Engineer: We start with a 71-residue minibinder against a TlpA family protein disulfide reductase from Alphaproteobacteria.

Target: MKWPGGNGPGGNGGGVTPPHTQGGEMAAFVKKSPPEAVVPIKFEDGEGKALTLDAFKGKVVLLNLWATWCAPCRKEMPALDRLQGQVGGADFEVVALSVDRAGAKAGQKFLTETGVKNLKLYADATARMGSELRAVGLPTTLLLDRQGREIGRLVGPAEWDSAEAVALVKAAVSGK

Starting design: MDIYELLWEAFVYSEGYPEYLQELAKKFSIEEIIKALKEGGLDPSKKDPNKYKGFLKFYDEFMKKLKELKQ

Co-folded model of the target and the binder:
């Protein structure tokens, strides 16, 4: 199991893990100050059309890396779909990018079966995009400004339609 | 392979070959790996344990395995 963990052998040795801070829904969001350029990445839409992030120029993008085998990715997908429905448009898009090595059909089947209404499928079947973006887990979600620079990221699931998440997205839309 | 390529294969695609975990442990210190995870956005101290229990358990198990390989 890739994420989140399973049962492992024996107990941990060595030091004590500090208690985790309780916070708002976006407490785990790590800001990039100043916003950072993102390396060129190539991916496809659900019809196999080749794309880069240039296709989203002028929009704030919430780039979500996920896979069909990733349980916390699947758990958060309805909230991402609701966020897209509430805020999506000329100024904002959720880009749900599957890194399934099985290809785009796996991700499309999942979105269809779960009744996703607003999200489009994007995919990178090479699954190399994770390392190119320095993603260290799934899901990983990057918030990109209108120029495609990374404002910040969150590793792990979140309630992306929460008031705090919506405020984060709307602040990016209005401040750029 | 750089540290992010190894982390992607060893940490994210845990179906991966034991060689990625071994190479990661051989090439990089625990401190370097923790720093890369934090730079990639993964800081366990910022995760609500009530929401991220399975994730935090997996993280601890991964670090334990790395430490064992370095002994």
């Amino acid at each position: 199991m890739k994420w989140p963990g399973g049962n492992g052998p024996g107990g941990n040795g060595g030091g004590v893990t500090p208690p985790h801070t309780q916070g708002g829904e976006m407490a785990a969001f790590v800001k990039k100050s100043p916003p950072e350029a993102v390396v060129p990445i190539k991916f496809e839409d659900g019809e196999g059309k080749a794309l880069t992030l240039d296709a989203f120029k002028g929009k704030v993008v919430l780039l979500n890396l996920w896979a069909t085998w990733c349980a916390p990715c699947r758990k958060e997908m309805p909230a991402l779909d609701r966020l897209q429905g509430q805020v999506g448009g000329a100024d904002f898009e959720v880009v749900a990018l599957s890194v399934d090595r099985a290809g785009a059909k796996a991700g499309q089947k999942f979105l269809t079966e779960t009744g996703v209404k607003n999200l489009k499928l994007y995919a990178d079947a090479t699954a190399r995009m994770g390392s190119e973006l320095r993603a260290v887990g799934l899901p990983t979600t990057l918030l990109l400004d209108r120029q495609g620079r990374e404002i910040g990221r969150l590793v792990g699931p979140a309630e992306w339609d929460s008031a705090e998440a919506v405020a984060l997205v709307k602040a990016a839309v209005s401040g750029k | 392979m750089d540290i992010y390529e190894l982390l992607w294969e060893a940490f994210v695609y845990s179906e991966g070959y034991p060689e990625y975990l071994q190479e990661l442990a051989k090439k990089f210190s625990i401190e370097e790996i923790i720093k890369a995870l934090k730079e990639g956005g993964l800081d366990p101290s910022k995760k609500d344990p009530n929401k991220y229990k399975g994730f935090l358990k997996f993280y601890d198990e991964f670090m334990k395995k790395l430490k064992e390989l370095k002994q």

How does it sit?

Analyst: All structures and binding outcomes here are computed, not measured. The binder's first helix lays Y4, W8, F11 and V12 along the target's 134–138 loop, flanked by salt bridges from E5 to target R128 and E9 to target R101. Farther along, binder K47 and Y52 hydrogen-bond to the backbone of target V155 and P157, and K51 pairs with target E25.

Engineer: What does Y52E with K64E do?

Analyst: Predicted affinity holds level, so the baseline stays. In helix 4, glutamate loses the tyrosine's hydrogen bond to target P157, while position 64 has no lasting contact either way. The pose shifts, and neither change is tested alone.

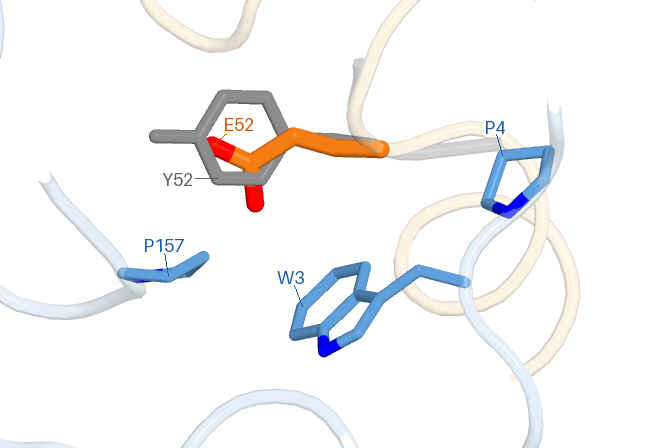
Y52E near target W3, P4 and P157, with the old binder overlaid on the new pose, the old side chain gray, the new orange and target residues blue. The close-ups each come from a single predicted structure, whose polar contacts are dashed; the description keeps to bonds found in a majority of the models.

Engineer: And W8N with E61Y?

Analyst: The pair is predicted to weaken binding and is dropped. No reliable pose emerges. W8 had nestled among target V99, G130, S131, A135 and L138 and hydrogen-bonded to A127's backbone, whereas E61 had no stable partner. Losing the large ring is the likelier cause, though it isn't isolated.

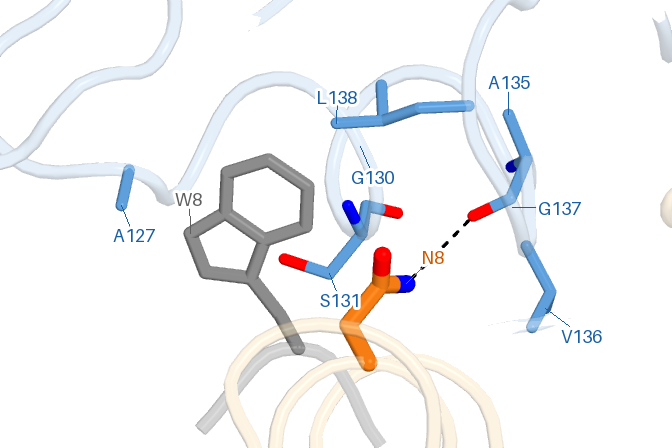
W8N beside target A127, G130, S131 and L138.

Engineer: What about K47S?

Analyst: The prediction is a tie, leaving the baseline in place. This loop lysine touches target A28 and bonds to V155's backbone. Serine does neither and the pose moves, so those contacts seem dispensable.

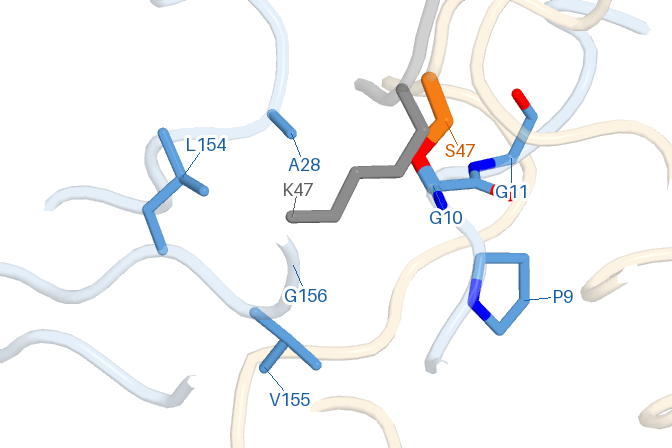
K47S near target A28 and V155.

Engineer: How does L7V fare?

Analyst: It comes out behind in the prediction and is discarded. L7 only grazes target V136, yet the variant has no dependable pose. The contacts don't explain that; perhaps beta-branched valine suits helix 1 less well.

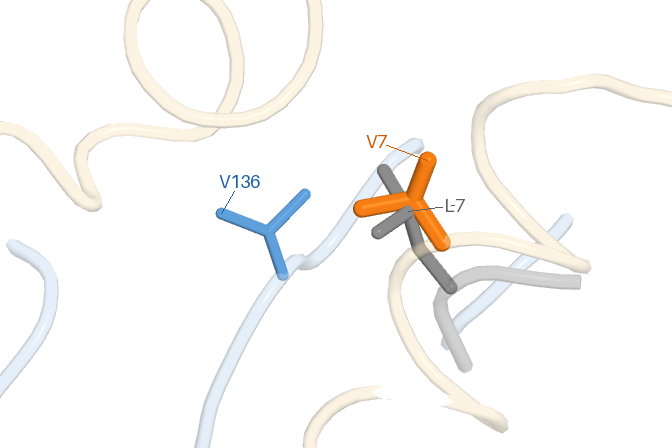
L7V near target V136, overlaid on the earlier design's pose.

Engineer: And V12F?

Analyst: Predicted affinity decreases, so valine stays. It fits against target V136, G137 and L138, while phenylalanine reaches W69 and V99 instead. Binder Y13 loses its contacts with those residues, though it gains a hydrogen bond to R101. The larger ring probably crowds its neighbor out.

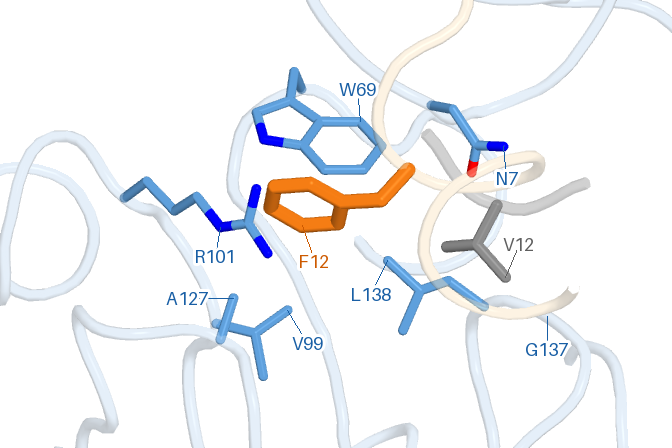
V12F among target W69, V99, G137 and L138.

Engineer: What does E61Q do?

Analyst: Predicted binding is essentially unchanged, and so is the baseline. The pose shifts, but neither side chain at this helix 4 position engages the target steadily, so its charge appears unimportant.

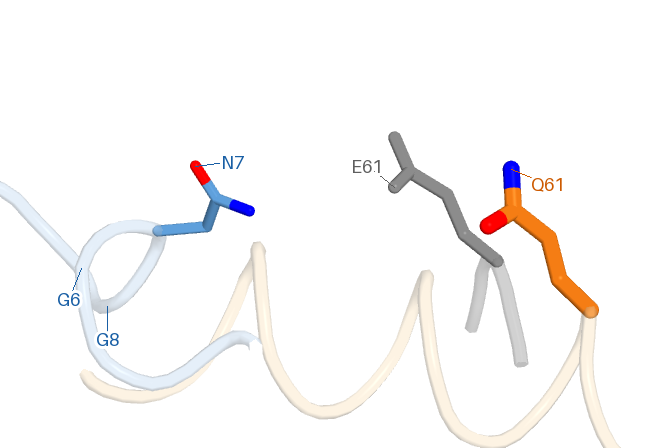
E61Q near target G6, N7 and G8.

Engineer: And Y52H with F58M?

Analyst: They draw level in the prediction and aren't adopted. Histidine gives up the bond to target P157, and methionine in helix 4 keeps target W3 but loses P4. The pose adjusts at no apparent net cost.

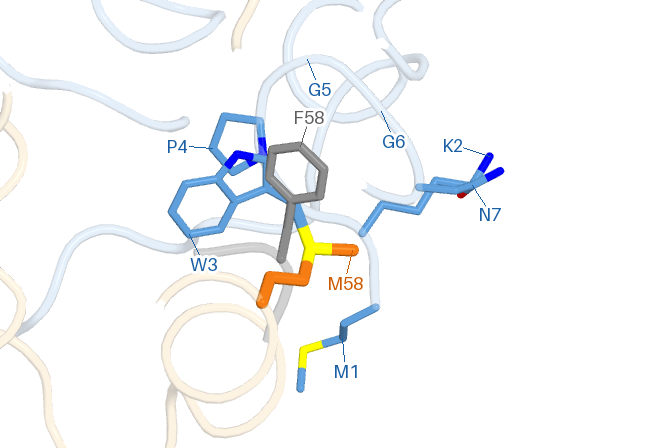
F58M beside target W3 and P4.

Engineer: What about S14N with G54H?

Analyst: Predicted affinity increases, and both enter the baseline. Neither old residue had a steady contact. Now N14, in the loop after helix 1, hydrogen-bonds to the backbone of target M1, and H54 brushes target P4. Replacing glycine might also steady helix 4, but the credit can't be divided.

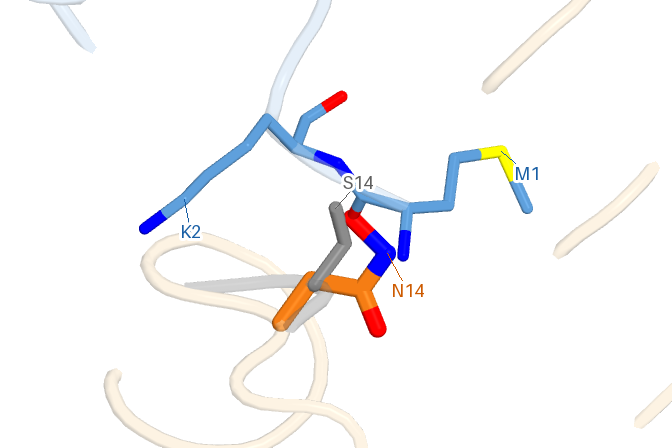
S14N beside target M1 and K2.

Engineer: And Y4D with H54T?

Analyst: They fall far behind in the prediction and are rejected. No trustworthy pose remains. Y4 had rested against target R134 and V136, a surface that small, charged aspartate would cover poorly. H54 only skimmed target P4, so I suspect Y4D, without proof.

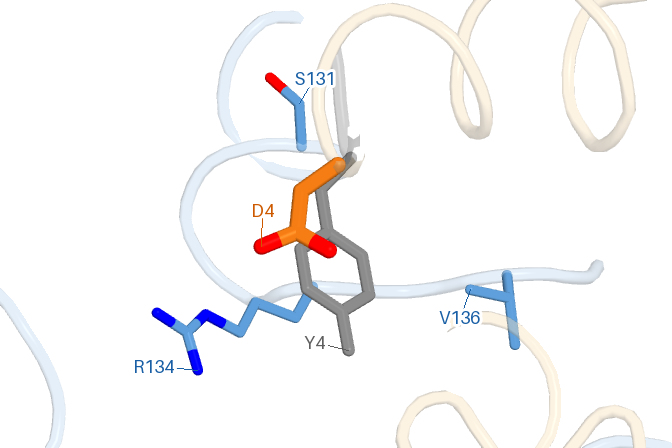
Y4D near target S131, R134 and V136, overlaid on the earlier design's pose.

Engineer: How does F55M do?

Analyst: It is predicted to strengthen binding and is carried forward. Phenylalanine in helix 4 lay against target W3; methionine keeps that and reaches V155 too. Its flexible, nonpolar chain may fit there more easily than a rigid ring.

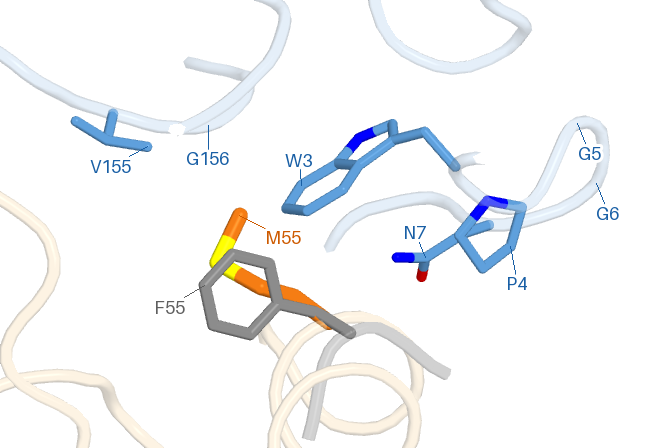
F55M near target W3 and V155.

Engineer: And F11Y?

Analyst: This comes out ahead in the prediction and joins the baseline. The ring stays on target V136, which binder L42 now also meets. Position 11 and binder M55 release target W3, and binder F58 releases M1 and P4. The hydroxyl shows no new bond, so the reason for the gain is unclear.

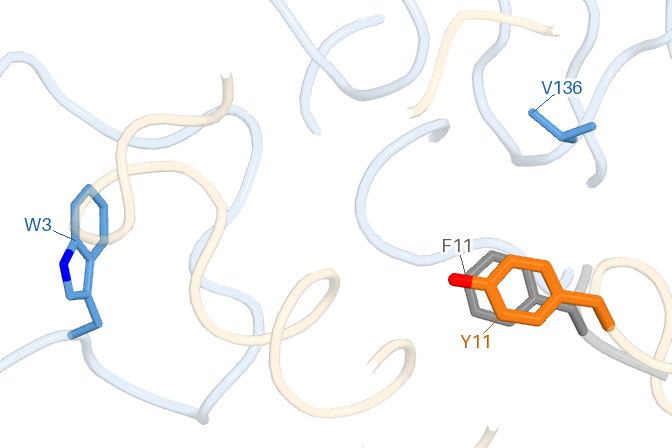
F11Y with target W3 and V136.

Engineer: What does K51A do?

Analyst: Predicted affinity decreases sharply, so lysine stays. Its salt bridge to target E25 disappears, and alanine merely grazes A27. The pose shifts, costing binder L42, K47 and Y52 contacts too. The charge pair probably anchors this loop.

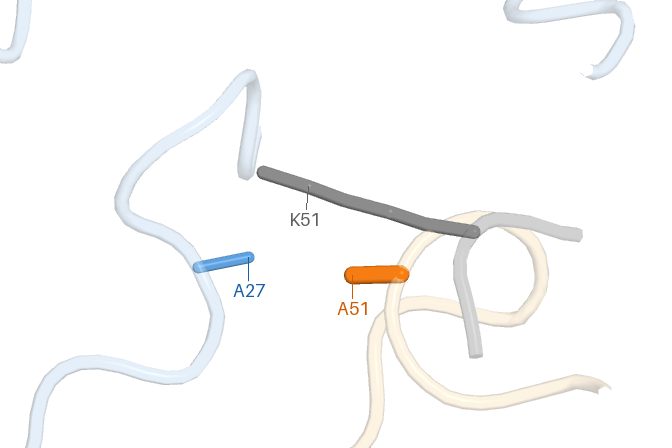
K51A near target A27, with the old binder overlaid on the new pose.

Engineer: And K47Y?

Analyst: Predicted affinity increases, making this the baseline. Tyrosine retains lysine's contact with target A28 and its bond to V155's backbone, and also packs against V155. Binder K46 gains A28, although L42, Y52 and M55 shed contacts. Since serine was neutral earlier, the ring probably adds useful nonpolar surface at a tolerant position.

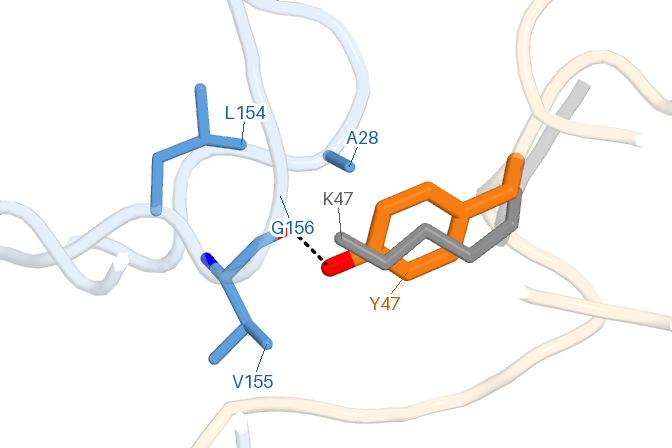
K47Y beside target A28 and V155.

Engineer: What about E5P?

Analyst: The prediction barely moves, and the baseline stands. By now E5 touches target S131 without its original salt bridge. Proline hardly reaches S131, and in the shifted pose binder E15 loses its pairing with target R101 while Y52 gains G156. Proline may be tolerated because it lies near the helix's start.

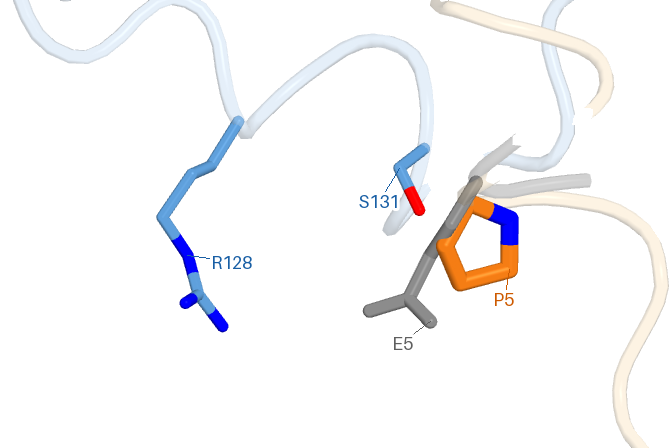
E5P near target R128 and S131.

Engineer: And Y52S?

Analyst: It is predicted to weaken binding greatly and is set aside. Tyrosine both packs against target P157 and bonds to its backbone; serine only brushes target M1 in a different pose. Glutamate and histidine were tolerated in earlier paired changes, so the hydrogen bond alone is an unlikely explanation. Serine may be too small, or this baseline may depend more on the ring.

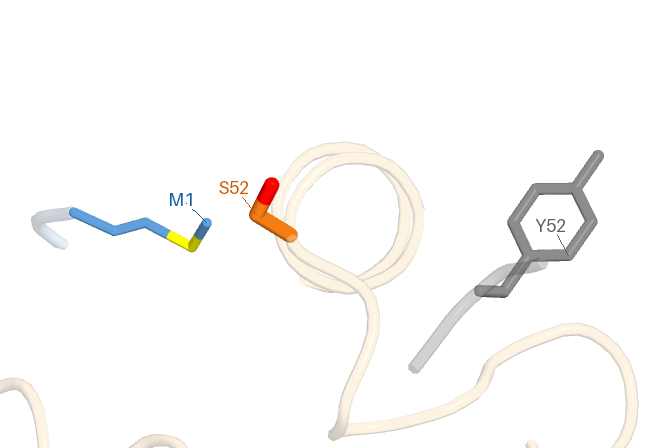
Y52S near target M1, with the old binder overlaid on the new pose.

Engineer: How about E5Q?

Analyst: Predicted affinity is about the same, so glutamate remains. The pose shifts, but glutamine still touches target S131, suggesting that no charge is needed here.

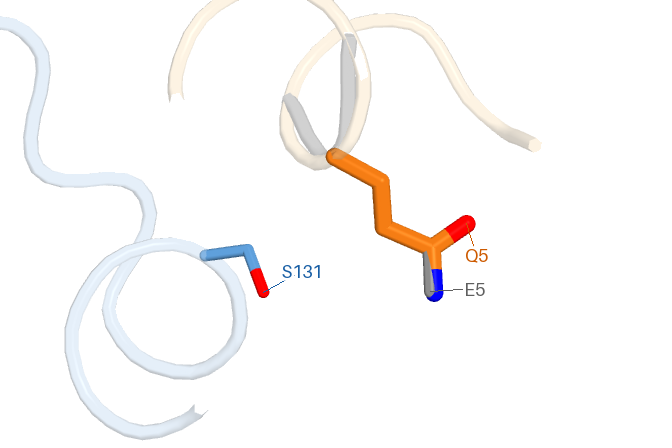
E5Q beside target S131, with the old binder overlaid on the new pose.

Engineer: Which design is best overall?

Analyst: The baseline carrying F11Y, S14N, K47Y, G54H and F55M. It comes out far ahead of the start in the prediction, with a confidently modelled interface.

Final design: MDIYELLWEAYVYNEGYPEYLQELAKKFSIEEIIKALKEGGLDPSKYDPNKYKHMLKFYDEFMKKLKELKQ

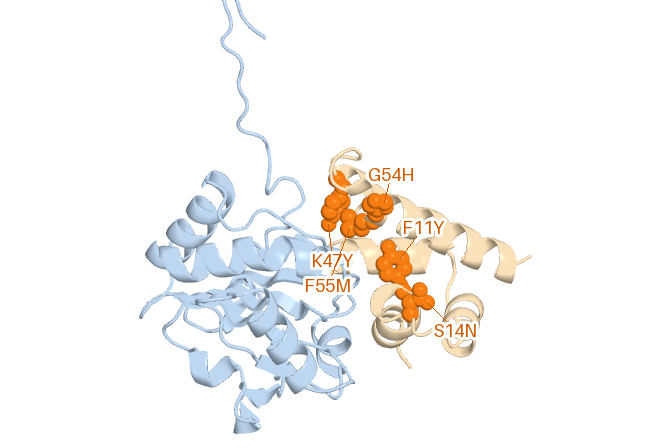
The final complex, with the target pale blue, the binder pale orange and side chains that differ from the start as orange spheres.

Engineer: What does this target want from a binder?

Analyst: The predictions favor a helix presenting aromatics at 4, 8 and 11 and a compact valine at 12 to the target's 134–138 loop. Binder Y13 lies against target W69, while E9 and E15 pair with target R101, though these were never varied. At the other patch, the predictions favor lysine at 51 for target E25 and tyrosines at 47 and 52 for V155 and P157. Methionine at 55 and the N14/H54 pair help too, although they hold no steady target contacts in the final model.

Positions 5 and 61 look tolerant. The predictions argue against bulk at 12, valine at 7, serine at 52 and removing the lysine at 51. Small polar residues at 4 or 8 also look risky, though that evidence comes only from paired steps.